# Side-chain swaps in a minibinder against a Bacillales RNA polymerase

The target was an RNA polymerase protein from Bacillales, possibly a single domain of it.

Target sequence: MEIHKLFKKAKKGNDKAFEKLFEPYEADIYRIAYVYVKNESDALDVLQETACKAFEKIHGLKEPAYFKTWLIKIAINNALNLLRGKQKIIYMSEVLPEKAIVNQNHIDQKILLEQVMNVLTNEEKSVILLKYYQDLPYTEVANILQIPLGTAKSICYRALKKLRIRIEKEDMYESN

The starting design was a helical minibinder of 74 residues.

Starting sequence: PSVLERFVDFVVELAHAVGGELVEEAERLKAMFEEFERTQDEDIEDDTIASTVLLLTDIQADYLLQRYRRNGGQ

The site was largely helical, combining nonpolar and aromatic target residues, such as Tyr30, Tyr34, Met117 and Tyr132, with charged ones, such as Arg31, Glu40 and Arg164. The binder met it mainly through its third helix. All structures and outcomes described here were computed, and none was measured. Each round altered the running best, initially the starting design, and swaps always refer to binder residues.

1. E13Y+L56I changed Glu13 in the first helix, which had no stable target contact, and Leu56 in the third, which grazed target Val116. The variant showed reduced predicted binding and was dropped. No reliable pose emerged, so neither swap could be singled out.

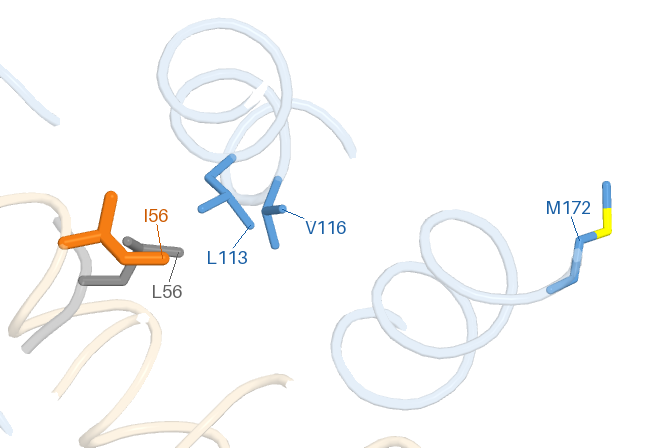
L56I near target Leu113, Val116 and Met172, with the old side chain gray, the new one orange and target residues blue. The close-ups each come from a single predicted structure, whose polar contacts are dashed; some don't hold up in repeat predictions, and the text doesn't count them.

2. R67N replaced a third-helix arginine that formed a salt bridge with target Glu40. Engineered into the running best, it loosened predicted binding and was discarded. Asn67 made no lasting contact, probably because a short, neutral amide offered neither the reach nor the charge to pair with the glutamate.

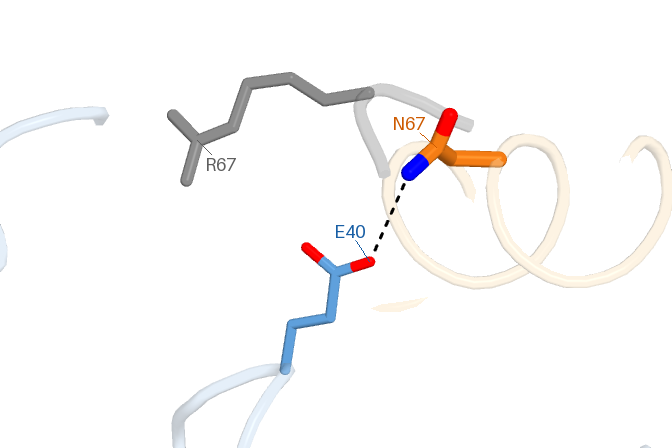
R67N beside target Glu40, with the old binder laid onto the new pose.

3. L54Y+N71D altered two third-helix residues: Leu54, which rested against target Ile128, Tyr132 and Tyr133, and Asn71, which had no steady partner. The variant was predicted to perform worse than the running best and was not kept. Its pose was uncertain. Tyrosine may have crowded the leucine's niche, although the added charge could also have contributed.

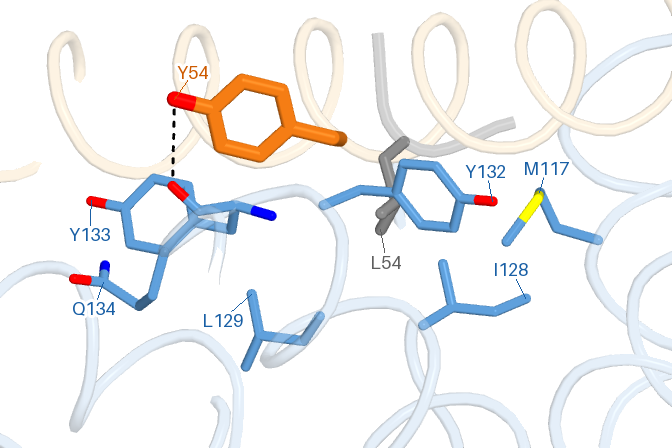
L54Y among target Ile128, Leu129, Tyr132 and Tyr133.

4. D58E+A61G acted on the third helix, where Asp58 lay against target Arg31 and Tyr133, and Ala61 against target Tyr30, Arg31 and Tyr34. This binder was predicted to bind far more weakly and was set aside. It could not be placed with confidence. Glycine removes a packing methyl group and tends to destabilize helices, a plausible cause that could not be separated from the longer acid at 58.

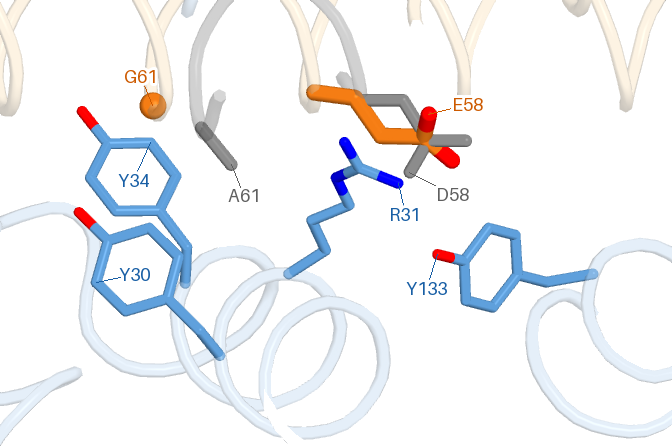
D58E+A61G facing target Tyr30, Arg31, Tyr34 and Tyr133.

5. L56Y exchanged the leucine that only brushed target Val116. Modelled binding moved sharply upward, and the variant became the running best. Tyr56 packed against target Leu96, Leu113, Glu114 and Met117 and hydrogen-bonded to Glu114. The ring apparently filled underused space while its hydroxyl found a polar partner. The pose also shifted: binder Val3 and Arg6 engaged target Asp171 and Glu174, respectively, while binder Val53 left target Val116 and Leu163.

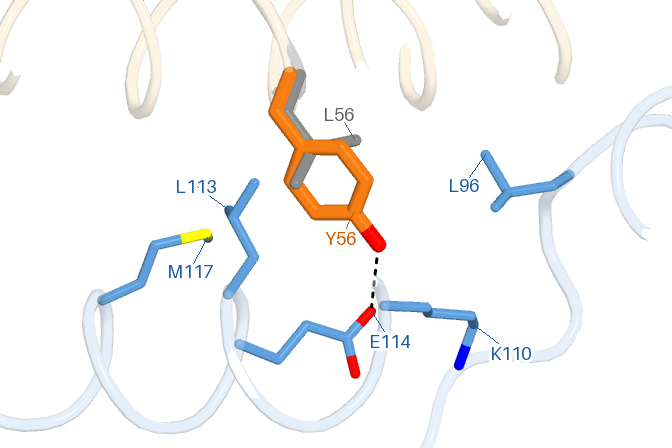
L56Y near target Leu96, Leu113, Glu114 and Met117, with the old binder laid onto the new pose.

6. L22E+E45D changed Leu22 in the second helix, in marginal contact with target Arg31, and Glu45 in the third, which touched target Arg164 close to the like-charged Glu168. The variant showed reduced predicted binding and was dropped. Glu22 formed a salt bridge with Arg31, and Asp45 with Arg164, while binder Leu54 lost target Leu129. The contacts did not readily explain the decline, but extra charge pairs evidently guaranteed no gain.

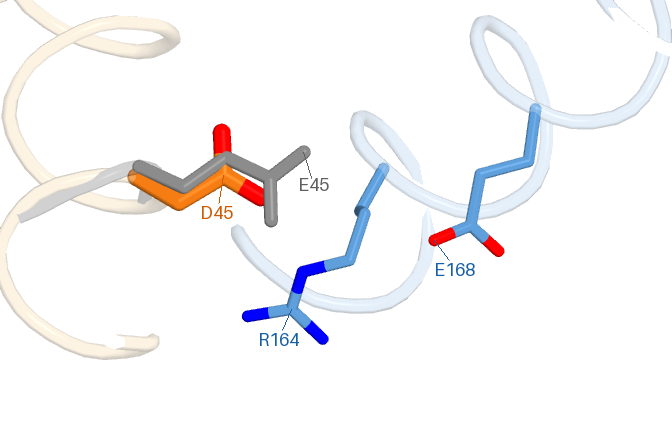
E45D beside target Arg164 and Glu168.

7. L54F+A61N replaced Leu54, now against target Ile128, Leu129 and Tyr132, and Ala61, still against target Tyr30, Arg31 and Tyr34. Introduced into the running best, the pair loosened predicted binding and was not retained. Phe54 lay against target Arg31, Leu129 and Tyr133 instead, Asn61 kept only Arg31, and binder Thr57 and Gln60 lost target Tyr34. Either larger side chain may have disturbed a close fit.

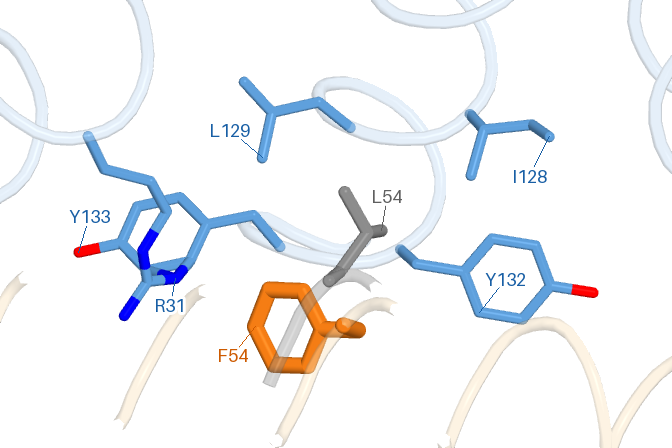
L54F among target Arg31, Ile128, Leu129, Tyr132 and Tyr133.

8. L65Q altered a third-helix leucine lying on target Ala27 and Tyr30. The variant performed on par with the running best in the prediction and was not adopted. Gln65 kept both partners, although some contacts elsewhere lapsed, suggesting that this position did not require a wholly nonpolar side chain.

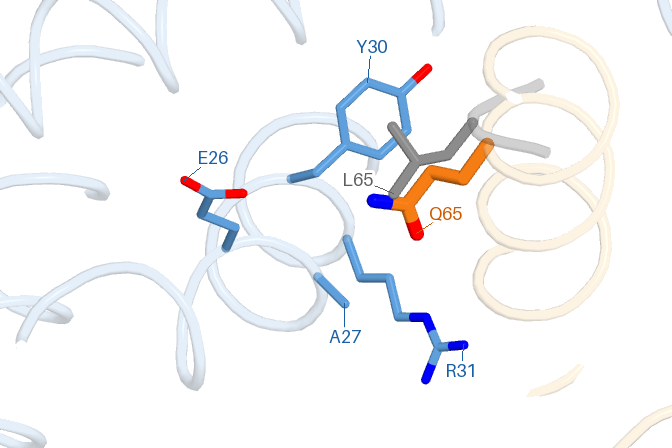
L65Q next to target Ala27 and Tyr30.

9. Y56T+Y68W changed Tyr56, which spanned target Leu96, Leu113, Glu114 and Met117, and Tyr68, which met target Leu44 near the end of the third helix. This binder was predicted to bind much more weakly and was discarded. Trp68 still touched Leu44, but Thr56 retained only Leu113, and both it and binder Gln60 lacked the earlier hydrogen bonds to Glu114. Threonine was probably too short to stand in for the ring.

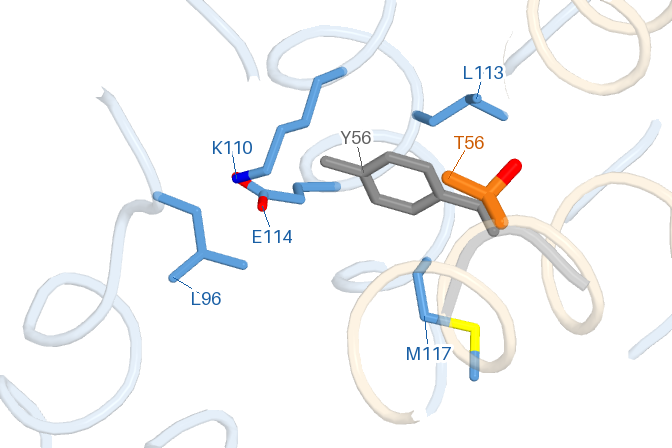
Y56T near target Leu96, Leu113, Glu114 and Met117.

10. F7L+E21D replaced Phe7 in the first helix, packed against target Leu112, Leu113, Val116 and Ile167, and Glu21 in the second, salt-bridged to target Arg31. Computed binding moved upward, and both swaps were carried forward. Leu7 contacted target Gln109, Leu112 and Leu113, Asp21 kept the bridge, and binder Val53 regained target Val116. The smaller side chains may have let their neighbours settle closer, but neither was tested alone.

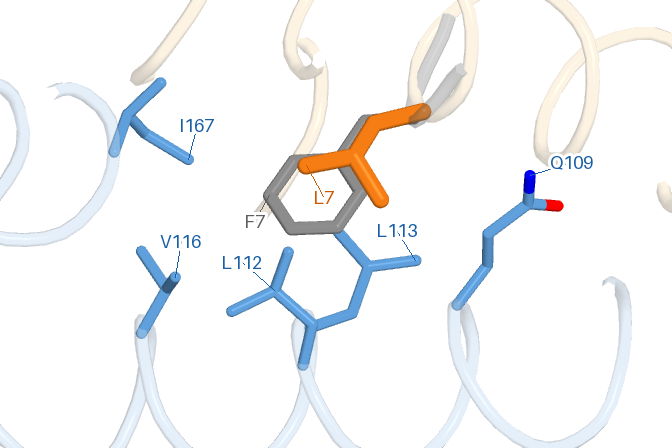
F7L among target Gln109, Leu112, Leu113, Val116 and Ile167.

11. F10L+I49R changed Phe10 in the first helix, which covered target Ile101, His106, Gln109, Lys110 and Leu113, and Ile49 in the third, which contacted target Leu163, Arg164 and Ile167. The variant showed greatly reduced predicted binding and was dropped. No dependable pose was found. Arginine would have put positive charge beside Arg164 in a largely nonpolar patch, though losing the ring at 10 may also have mattered.

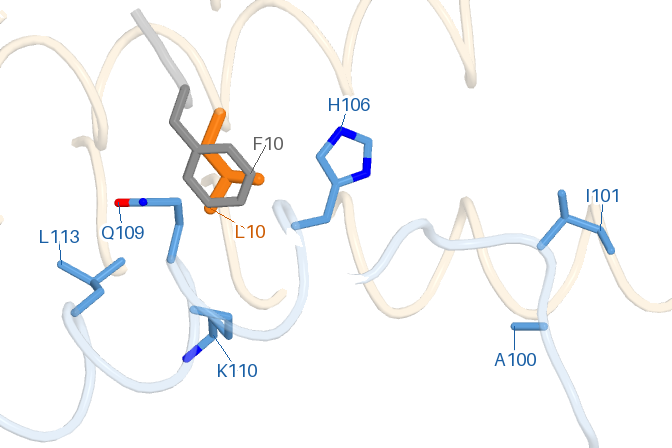
F10L near target Ile101, His106, Gln109, Lys110 and Leu113.

12. Y68W alone enlarged the ring that touched target Leu44. Built into the running best, it preserved predicted binding and was not taken up. Trp68 made the same contact, so either aromatic seemed adequate, which pointed to Y56T as the main source of the loss in round 9.

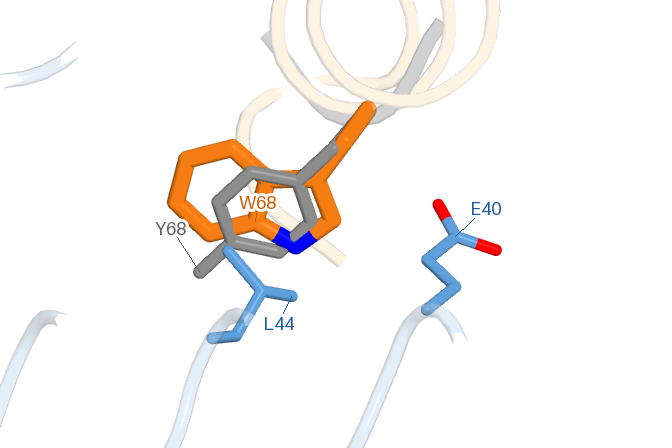
Y68W near target Glu40 and Leu44.

13. Y63W replaced a third-helix tyrosine resting on target Val95, Leu96 and Pro97. The variant was predicted to perform on par with the running best, which stayed in place. Trp63 had the same partners, so the larger ring apparently found little additional surface to cover.

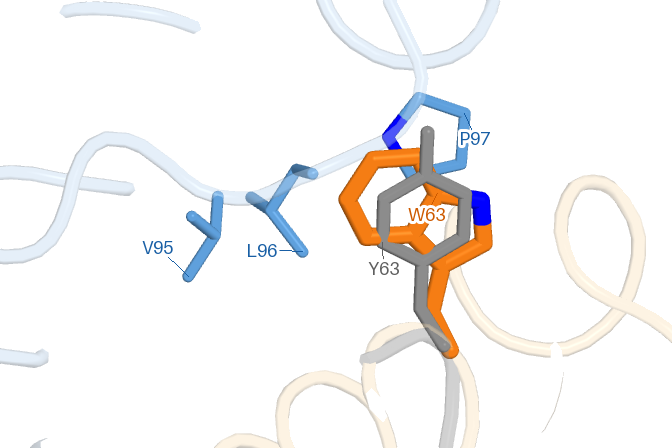
Y63W against target Val95, Leu96 and Pro97.

14. D58N+I59L altered Asp58, against target Arg31 and Tyr133, and its neighbour Ile59, which had no persistent target contact. This binder was predicted to bind more strongly and became the running best. Asn58 kept the same partners, Leu59 remained unengaged, and binder Leu54 gained target Tyr132 while binder Leu64 lost target Val95. A neutral amide may be easier to bury than a carboxylate, and leucine favors helices more than isoleucine does, but the two effects were not separated.

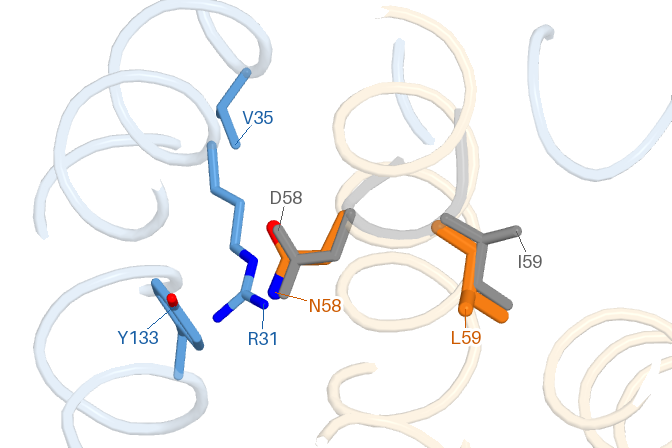
D58N+I59L near target Arg31, Val35 and Tyr133.

15. F10M+D46N changed Phe10, now against target His106, Gln109, Lys110 and Leu113, and Asp46 in the third helix, which touched target Leu160 and was salt-bridged to Arg164. Modelled binding moved neither up nor down appreciably, and the pair was not kept. Met10 held all those partners except Lys110, while Asn46 kept Leu160 and hydrogen-bonded to Arg164. Each replacement seemed to preserve much of the original role.

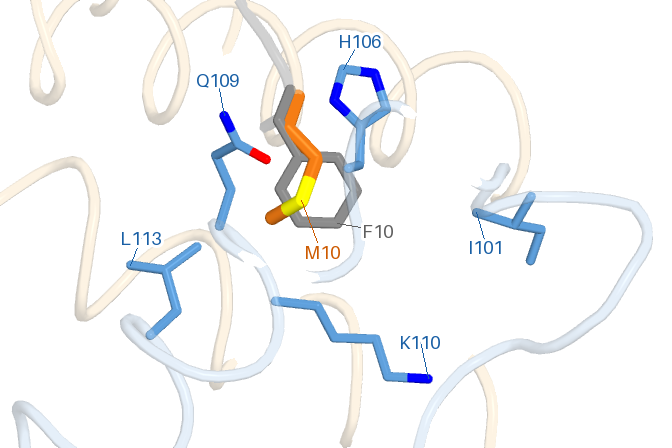
F10M near target His106, Gln109, Lys110 and Leu113.

16. I49N+S51T replaced Ile49, against target Leu163, Arg164 and Ile167, and nearby Ser51, which skimmed target Tyr132. The variant showed much weaker predicted binding and was discarded. The pose shifted, Asn49 kept only Ile167, Thr51 made no steady contact, and binder Asp21 lost its bridge to target Arg31. Together with round 11, this suggested a need for a nonpolar side chain at 49, although neither round isolated that position.

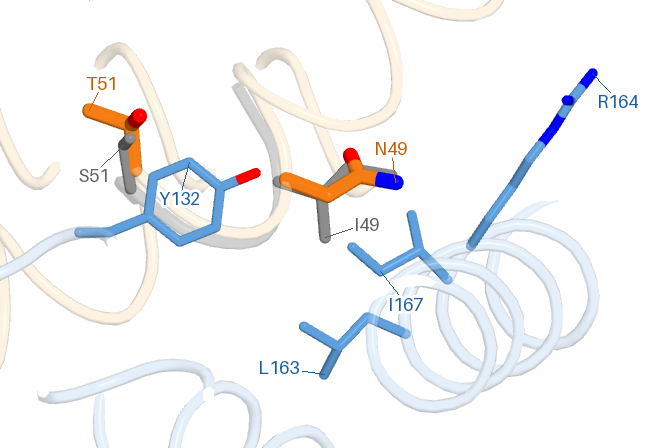
I49N+S51T near target Tyr132, Leu163, Arg164 and Ile167.

The best design overall came from round 14 and carried F7L+E21D+L56Y+D58N+I59L. It was predicted to bind far better than the start, with a confidently modelled interface.

Final sequence: PSVLERLVDFVVELAHAVGGDLVEEAERLKAMFEEFERTQDEDIEDDTIASTVLLYTNLQADYLLQRYRRNGGQ

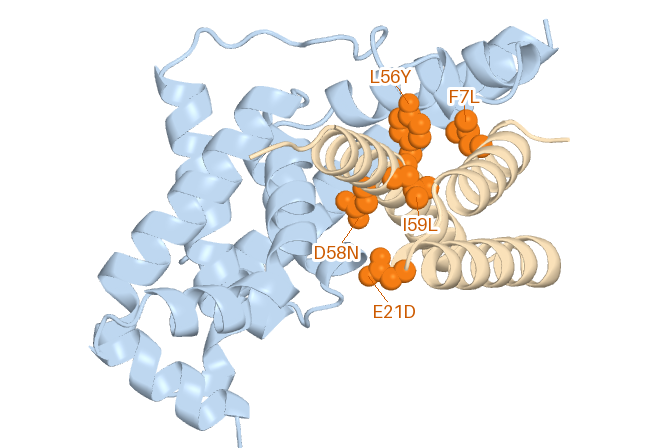
The whole final complex, with the target pale blue, the binder pale orange and side chains that differ from the start as orange spheres.

For this target, the predictions favored a third helix carrying tyrosine at binder position 56, packed on target Leu113 and hydrogen-bonded to Glu114, and arginine at 67, paired with target Glu40. Evidence from paired swaps also favored nonpolar Ile49 against target Leu163 and Ile167, aliphatic Leu54 against target Ile128, Leu129 and Tyr132, and small Ala61 against target Tyr30 and Tyr34. Binder Leu7 with Asp21, and Asn58 with Leu59, were favored as combinations. The binder tolerated either tyrosine or tryptophan at 63 and 68, glutamine at 65, and Met10 together with Asn46.

The predictions argued against shortening Arg67 to asparagine and, less directly, against short side chains at 56, polar ones at 49, aromatic ones at 54, and glycine or asparagine at 61. They did not reward additional salt bridges for their own sake.